Researcher: The surface this antibody Fv covers on Ruegeria dihydrodipicolinate reductase is mostly loops and short helical stretches, mixing hydrophobic and acidic side chains.

The target is: MRRFALILAAVPTWAMADGFMPLFGDEIRAALAGRELVYEGGARQSFDASGGTVYVTDRPSQGRWSLRGDLFCSLWPPSDLWACYTVASDGERVRFVGQGGDITDGTYAQ

The starting binder is: VH: EVQLVQSGAEVKKPGESLKISCKGSGYKYTSNIIGWVRQMPGKGLEWMGIIFPTLPVTRYSPSFQGQVTISADKSITTAYLQWSSLKASDTAMYYCARIGGPSNMEEFHWGQGTLVTVSS VL: DIVMTQTPLSSPVTLGQPASISCRSSQSLMYSNGGDALYWLQQRPGQPPRLLIYEGSKRASGVPDRFSGSGAGTDFTLKISRVEAEDVGVYYCMQGVQFPPTFGGGTKVEIK

This is the structural model for those sequences.
């Protein structure tokens, strides 16, 4: 059985940075479930409450998402590797921070 | 010029409800965290919880979870601390504080305090 | 929760003499960017707390240079080089690396 990478990376502090509030646990689900984000360049992503996610450019890609403690994780076939992120929000945007510190911001579609 | 102005002192009996307030000014209200801190008579400081009003997000220290309610009204830049049924052990000074994060840790400002006295 | 242990509990000091306050944390206060989320607060009698030092060693605006902070990781020190009458009060360390923020037990500085 292949174990997902156990991420021991430091979780961001509980306090805001750059106007973004770090989200933990079920706060992440509340920010994403049933919502749609628009990214720089026009790509869109929706998050189904049951753990489905669709990423749309010129074509849709179907994936899965879940929470692992205070991390948002997603899986995009044919890969079987989950990628995990810390999540923050300023109320209008959602910020995903990858393990390497890469930042991806999405704006709520409505 | 950052100011946090709290509501006045309260004298209450056990079992009564209470909601105290903290009105902020001199900063962008929606960009900062407001917290509540208790100081029991003759004792130290203890963090009760926080609110980020924009979302909102509210978090409680474990010993205060379920004991109080923290809320905010963005339209009047005011945070609240609220009890549904006061106990004598709630007698304390209560401070609100604005606290910054890793990029602005110096943004740490305190209200003047609200003394709550609960006695039969 | 991170436990903050502060010593001494009381520091009676002759006016004009130095005072030194120690704060030890149960875990490292270094956050992901390498700084220490350690604050020092002053509470004068009858007043709210006031920020003195942030990030272990940086003085807040308006704080006299007789106050200095040092240390890293788990061990921190606040020093007052020459205590003045206005420095009477209780001093607290506080960590901001992990929720909930936690305070040391306080050190009462008083003139003997």
């Amino acid at each position: 059985m292949r174990r997902f990478a156990l991420i021991l990376a430091a979780v961001p502090t509980w306090a805001m940075a750059d106007g973004f509030m770090p989200l933990f646990g079920d706060e992440i689900r509340a920010a994403l479930a049933g919502r749609e984000l628009v990214y720089e360049g026009g790509a869109r992503q929706s998050f189904d409450a049951s753990g489905g996610t669709v990423y749309v450019t010129d074509r849709p890609s179907q994936g899965r998402w879940s929470l692992r403690g205070d991390l948002f994780c997603s899986l995009w076939p044919p890969s079987d590797l989950w990628a995990c992120y810390t999540v923050a929000s300023d109320g209008e945007r959602v910020r995903f921070v990858g393990q390497g510190g890469d930042i991806t911001d999405g704006t709520y579609a409505q | 010029e950052v100011q946090l102005v709290q509501s006045g002192a309260e004298v209450k009996k056990p079992g009564e409800s209470l909601k105290i307030s903290c009105k902020g000014s001199g900063y962008k209200y929606t960009s900062n965290i407001i917290g509540w801190v208790r100081q029991m008579p003759g004792k130290g400081l203890e963090w009760m919880g926080i609110i980020f009003p924009t979302l909102p997000v509210t978090r409680y220290s474990p010993s205060f979870q379920g004991q109080v309610t923290i809320s905010a009204d963005k339209s009047i830049t005011t945070a609240y601390l609220q009890w549904s049924s006061l106990k004598a052990s709630d007698t304390a000074m209560y401070y609100c504080a604005r606290i910054g994060g890793p990029s602005n840790m110096e943004e740490f400002h305190w209200g003047q305090g609200t003394l709550v006295t609960v006695s039969s | 929760d991170i436990v903050m242990t502060q010593t001494p509990l009381s520091s009676p000091v002759t006016l004009g003499q130095p005072a030194s306050i120690s704060c030890r944390s149960s875990q490292s206060l270094m956050y992901s960017n390498g700084g220490d989320a350690l604050y020092w607060l002053q509470q004068r009698p009858g007043q709210p707390p006031r920020l003195l030092i942030y990030e272990g060693s940086k003085r807040a605006s308006g704080v006299p240079d007789r106050f200095s902070g040092s240390g890293a990781g788990t061990d921190f020190t606040l020093k007052i080089s020459r205590v003045e009458a206005e420095d009477v009060g209780v001093y607290y360390c506080m960590q901001g690396v992990q929720f909930p923020p936690t305070f040391g037990g306080g050190t009462k500085v008083e003139i003997k």

How do they meet?

Modeller: Every structure and binding change here is computed, with nothing measured in a lab. Binder residues carry VH or VL and are numbered sequentially along each chain; unprefixed residues are the target's. Initially, both chains surround W14, VH I33 and VH F52 lie against M21, and VH R59 forms a salt bridge with E27. Each trial builds on the best design so far, the reference.

Researcher: How does the first trial, VH I33→F with VH F52→L, fare against the start?

Modeller: It is predicted to fare better, and becomes the reference. The pose shifts: VH F33 trades W14 for G19, while VH L52 leaves M16 and reaches S89, D90 and G91. Both keep M21, and VH T54 gains a hydrogen bond to the G91 backbone. Relocating the aromatic ring may improve the fit, though neither substitution can be credited alone.

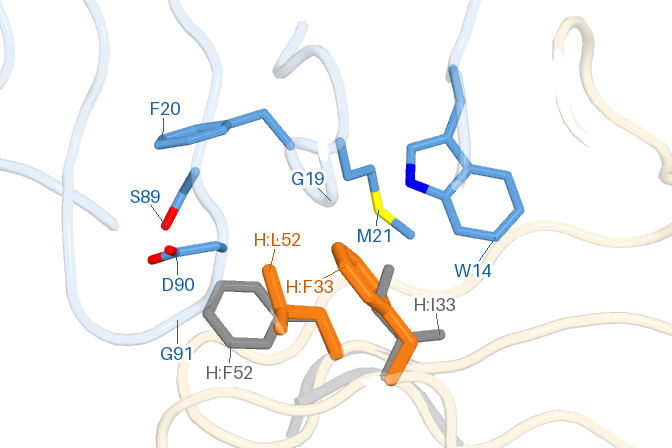
VH I33→F and VH F52→L near G19, M21 and D90, with old side chains gray, new ones orange and target residues blue. Each close-up shows one of several predicted models, with close polar atoms joined by dashes; a bond that most other predictions lack is treated as absent in the text.

Researcher: True or false: VH V57→H, VH F108→V and VL V97→M weaken binding.

Modeller: True, it is predicted to be far weaker, with no reliable pose. In the reference, VH V57 rests against M21 and E27, and VH F108 against M16, while VL V97 only grazes the target. Disturbed packing around the target's methionines is a plausible cause.

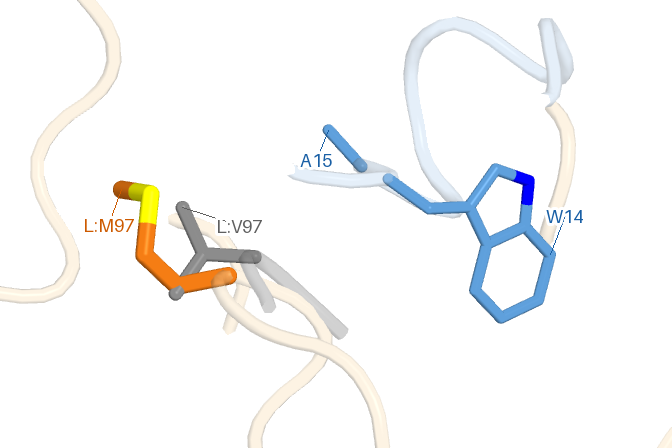
VL V97→M beside W14 and A15, overlaid on the reference pose.

Researcher: Is VL F99→M better, worse or the same?

Modeller: About the same in the prediction, so it is not kept. The phenylalanine lies against W14; the methionine meets G19 in a shifted pose. New hydrogen bonds to D18 and G19 may offset lost packing, including that of VH I99 on M16.

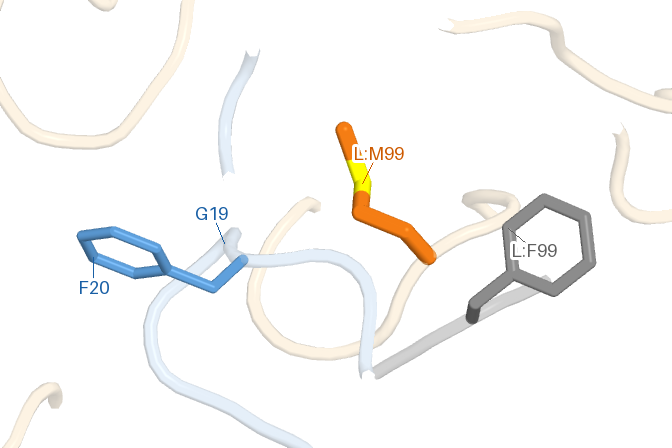
VL F99→M near G19 and F20, with the old binder overlaid on the new pose.

Researcher: Would it bind better or worse after VH R59→F, VL S32→R and VL Q98→M?

Modeller: Far worse, by prediction, and no convincing pose emerges. VH R59 normally touches M21 and F24, hydrogen-bonds to the P22 backbone and pairs with E27. Phenylalanine can make neither polar interaction. The other substitutions may contribute, since VL S32 borders D18 and VL Q98 contacts T13 and W14.

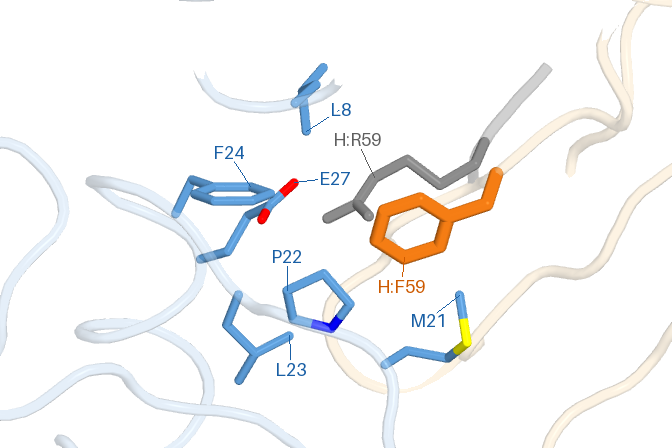
VH R59→F among M21, P22, F24 and E27.

Researcher: Is VH R59→D with VL Y39→E expected to enhance or reduce affinity?

Modeller: It is expected to reduce it sharply, leaving the pose uncertain. Aspartate would put a negative charge where arginine pairs with E27. Glutamate replaces a tyrosine that touches M16 and hydrogen-bonds to the A17 backbone. Either acid could be unwelcome on this already acidic surface.

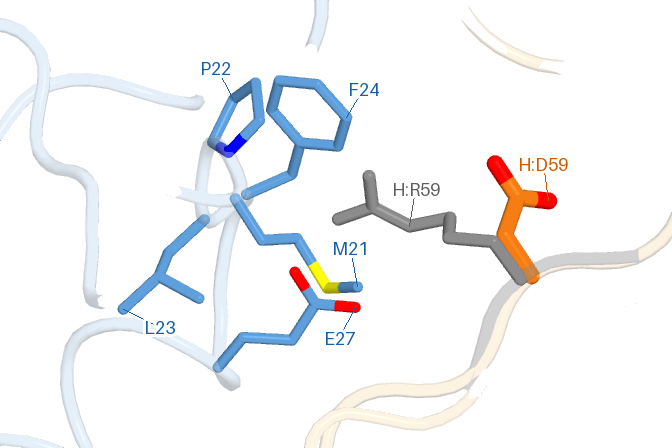
VH R59→D near P22, F24 and E27, overlaid on the reference pose.

Researcher: How does the trial of VH L52→F, VH T54→D and VL V97→L fare?

Modeller: Far worse in the model, without a dependable pose. VH L52 fits between M21 and the S89 to G91 stretch, where a restored ring might crowd VH F33. Replacing VH T54, which bonds to G91, brings an acid near D90 and E92. VL V97 has little contact to lose.

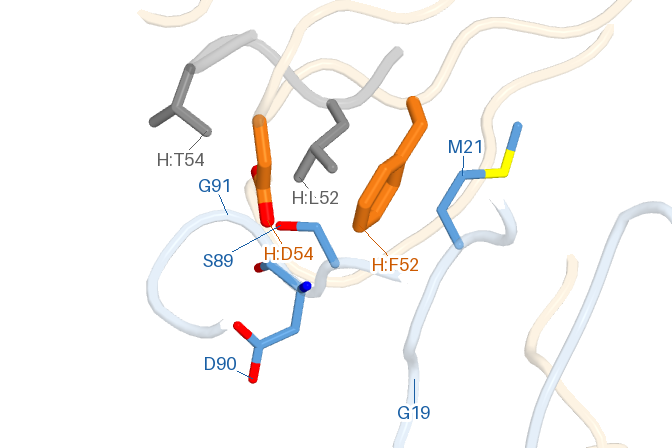
VH L52→F and VH T54→D beside M21, S89, D90 and G91.

Researcher: True or false: VH T54→G, VH P102→G and VL P101→L make a weaker binder.

Modeller: False; predicted binding barely shifts, and the reference stays. VH G102 exchanges proline's packing on F20 and D90 for a backbone hydrogen bond with A17, and VL L101 meets M16 instead of W14. The hydrogen bonds from VH T54 and VL Y39 disappear, so gains and losses may cancel.

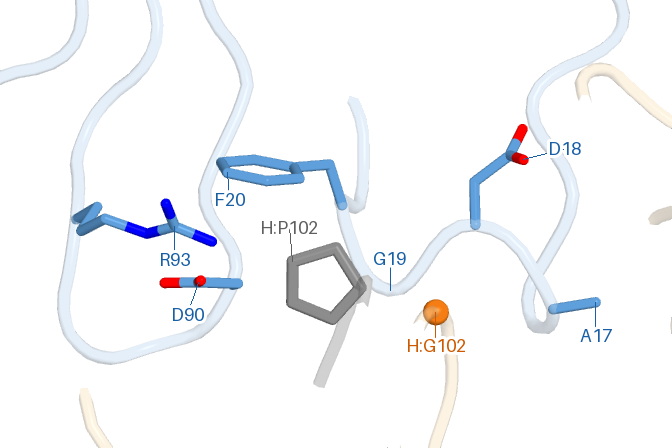
VH P102→G near A17, F20 and D90.

Researcher: Is VH G101→L with VH E106→K better, worse or the same?

Modeller: Much worse, as modelled. In CDR-H3, VH G101 only brushes G19. Leucine presses against G19 and D90, but VH L52 loses M21, and VH F108 and VL Y39 lose M16. The bulk may pry those contacts apart. VH position 106 has no steady contact either way, though its charge reversal could matter.

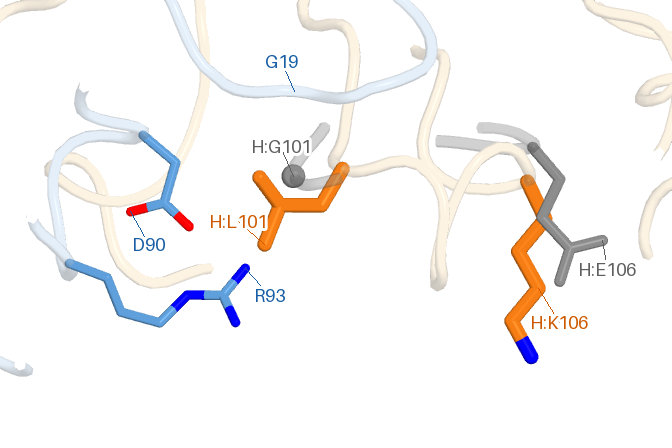
VH G101→L and VH E106→K, shown with G19, D90 and R93.

Researcher: Would binding be better or worse after VH R59→L and VH F108→K?

Modeller: The prediction is far worse, with no trustworthy placement. Leucine cannot reproduce arginine's bonds to P22 and E27, and lysine puts a charge where a ring covers M16. Either could explain it.

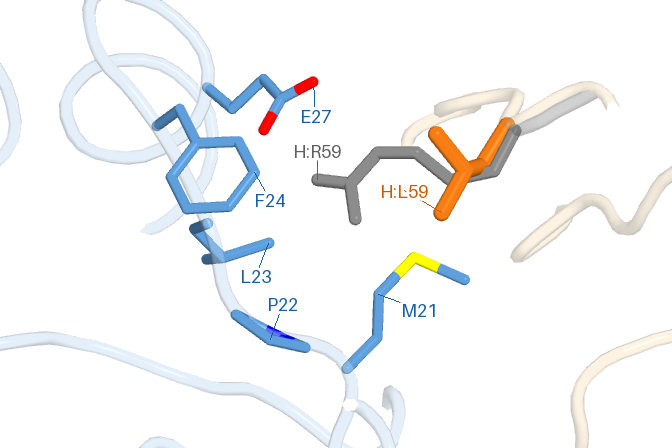
VH R59→L near M21, P22 and E27, overlaid on the reference pose.

Researcher: Should VH P102→G, VL V97→L and VL F99→M enhance or reduce affinity?

Modeller: They are expected to enhance it greatly, and all three enter the reference. VH G102 gives up packing on F20 and D90 for a backbone hydrogen bond with G19; glycine has flexibility and an amide hydrogen that proline lacks. VH F33 gains D90. VL L97 stays peripheral, VL M99 only skims W14, and VL P101 loses it. Each substitution has appeared earlier without a gain, so the benefit seems to depend on the combination.

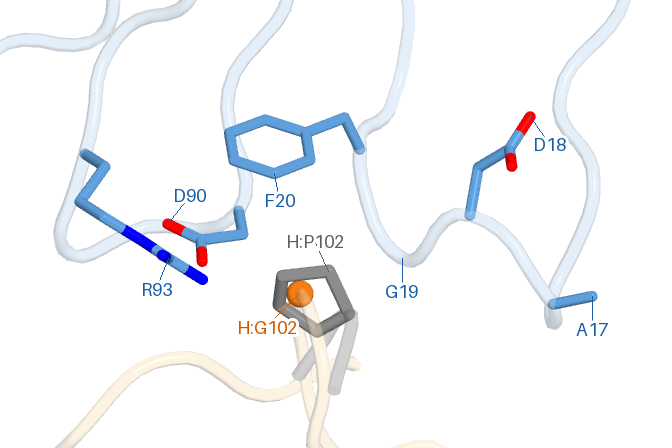
VH P102→G near G19, F20 and D90.

Researcher: How does VH F33→I with VL L97→Y compare with this new reference?

Modeller: It is predicted to fare far worse. VH F33 by now touches W14, G19, F20, M21 and D90, whereas isoleucine holds no steady contact. VH F108 and VL M94 also lose M16. VL position 97 remains marginal, so the missing central ring is the likelier cause.

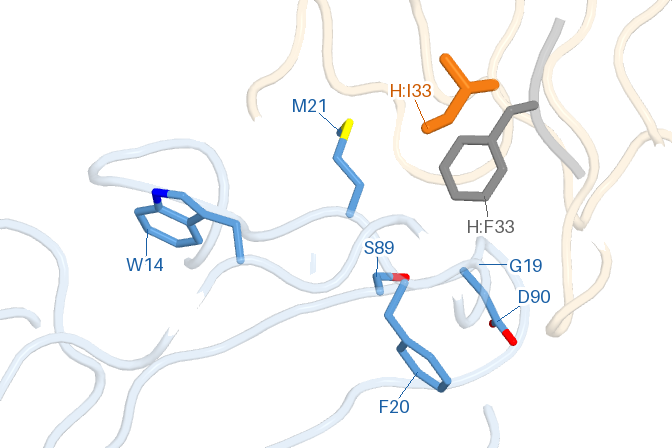
VH F33→I among W14, G19, F20, M21 and D90.

Researcher: True or false: VH S31→D, VH R59→W and VL Y39→V weaken binding.

Modeller: True, computed binding falls steeply and the pose is unresolved. Aspartate replaces a serine that hydrogen-bonds to D90, tryptophan cannot form the E27 salt bridge, and valine may be too short to reach M16 as tyrosine does.

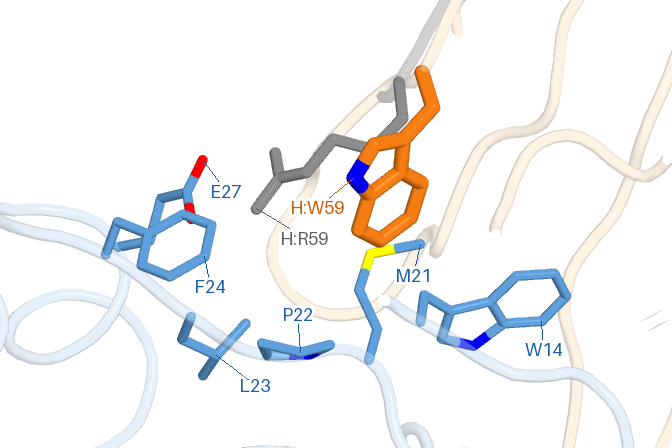
VH R59→W near M21, F24 and E27, overlaid on the reference pose.

Researcher: Is VH S31→D with VH I99→L better, worse or the same?

Modeller: Far worse in the prediction. VH D31 loses serine's hydrogen bond to D90 and sits close to the likewise negative E92. VH L99 keeps the M16 contact, though VH F33 loses F20. Repulsion is the simplest reading, but this pair does not isolate it.

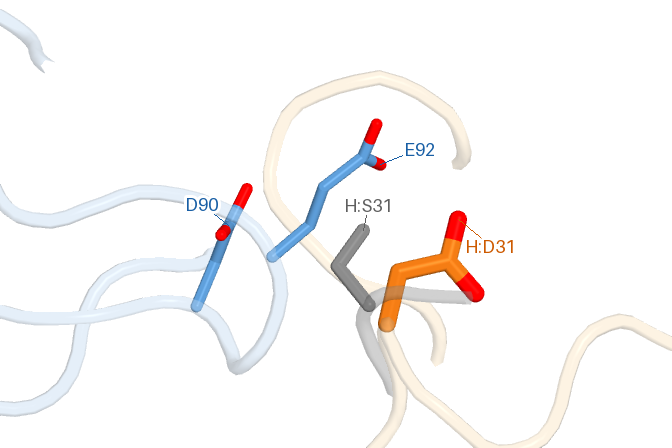
VH S31→D beside D90 and E92.

Researcher: Would it bind better or worse after VH G101→L and VH M105→L?

Modeller: Much worse, the model suggests. VH L101 again turns a light touch into packing against G19 and D90, while VH F33 loses both, along with F20. VH L105 keeps A17 and adds M16. Both trials with VH L101 suggest that its new contacts displace more useful ones.

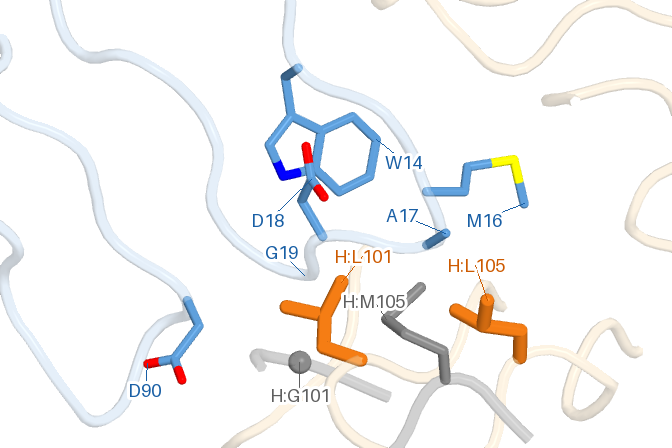
VH G101→L and VH M105→L with M16, A17, G19 and D90.

Researcher: Are VH V57→W, VH S103→A and VH F108→Y expected to enhance or reduce affinity?

Modeller: They are expected to reduce it greatly, with no credible pose. Tryptophan may be too large for valine's place by M21 and E27, and tyrosine adds a hydroxyl near hydrophobic M16. VH S103 only brushes R93. Without new contacts to inspect, the cause stays open.

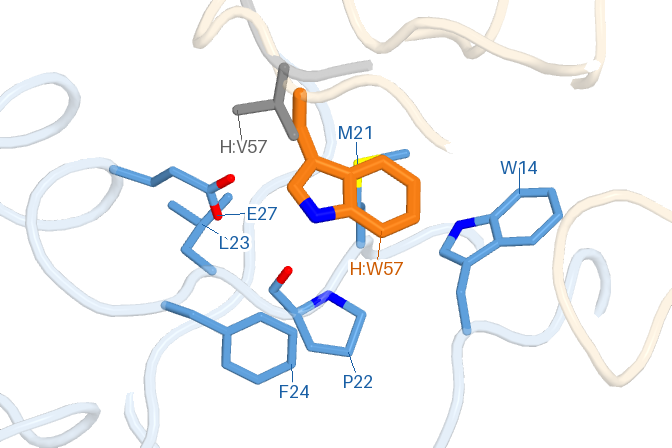
VH V57→W near M21 and E27, overlaid on the reference pose.

Researcher: How does the trial of VH S31→N, VH N32→D and VH R59→K fare?

Modeller: It is predicted to fare worse. Lysine preserves the P22 hydrogen bond and E27 salt bridge, though it loses F24. In CDR-H1, both hydrogen bonds to D90 vanish: VH N31 lies against E92 and VH D32 has no steady contact. Keeping the positive charge may be why this suffers less than other trials replacing VH R59.

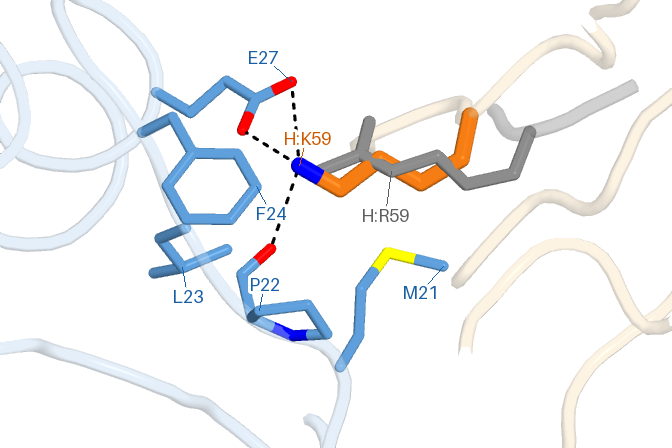
VH R59→K with M21, P22, F24 and E27.

Researcher: True or false: VH S31→G makes a weaker binder.

Modeller: False, it is predicted to bind more strongly, and is kept. Serine's hydrogen bond to D90 gives way to one between the two backbones, while VH T30 gains E92 and VH L55 gains A30. Removing the side chain probably lets CDR-H1 settle closer to the acidic loop.

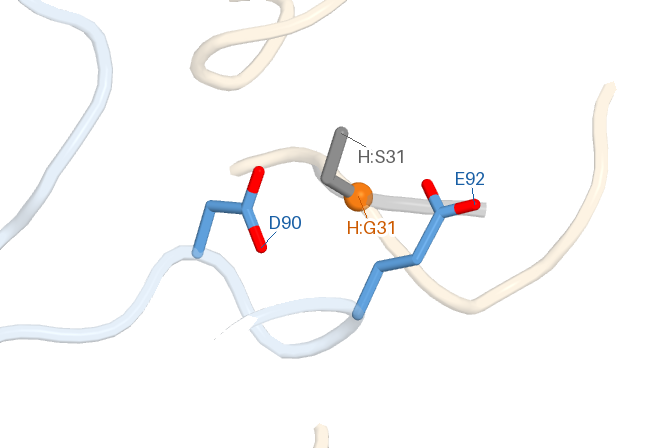
VH S31→G beside D90 and E92.

Researcher: Which design is best overall?

Modeller: The one carrying VH S31→G, VH I33→F, VH F52→L, VH P102→G, VL V97→L and VL F99→M. It is predicted to bind far better than the start, with a confidently modelled interface.

Its sequence is: VH: EVQLVQSGAEVKKPGESLKISCKGSGYKYTGNFIGWVRQMPGKGLEWMGIILPTLPVTRYSPSFQGQVTISADKSITTAYLQWSSLKASDTAMYYCARIGGGSNMEEFHWGQGTLVTVSS VL: DIVMTQTPLSSPVTLGQPASISCRSSQSLMYSNGGDALYWLQQRPGQPPRLLIYEGSKRASGVPDRFSGSGAGTDFTLKISRVEAEDVGVYYCMQGLQMPPTFGGGTKVEIK

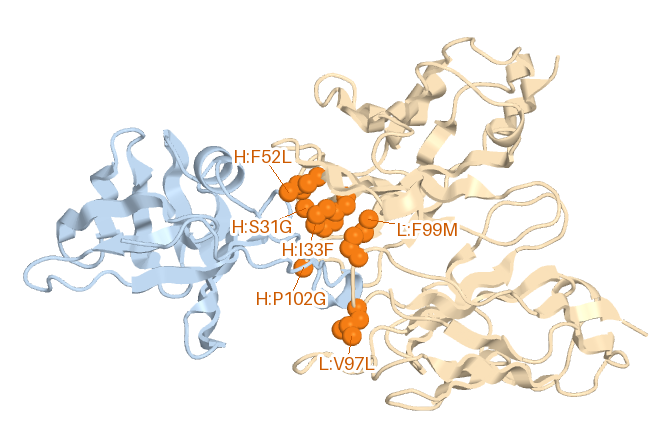
The final complex, with the target pale blue, the binder pale orange and side chains that differ from the start as orange spheres.

Researcher: What does this target want from a binder?

Modeller: The predictions favor a hydrophobic centre: aromatic VH F33 across W14, F20 and M21, with aliphatic VH L52 and compact VH V57 also against M21. M16 is best kept enclosed by VH I99, VH F108, VL Y39 and VL M94. VH position 59 calls for a long, positive side chain, preferably arginine, to reach E27 and the P22 backbone.

Near G19 and D90, they favor small residues and backbone hydrogen bonds: glycine at VH positions 31, 101 and 102, the last in combination with VL L97 and VL M99.

They argue against acids facing E27 or the D90 to E92 loop, bulk at VH positions 57 and 101, and replacing the rings of VH F33 or VH F108. Those warnings come from combined substitutions, so the blame on any single position remains an inference.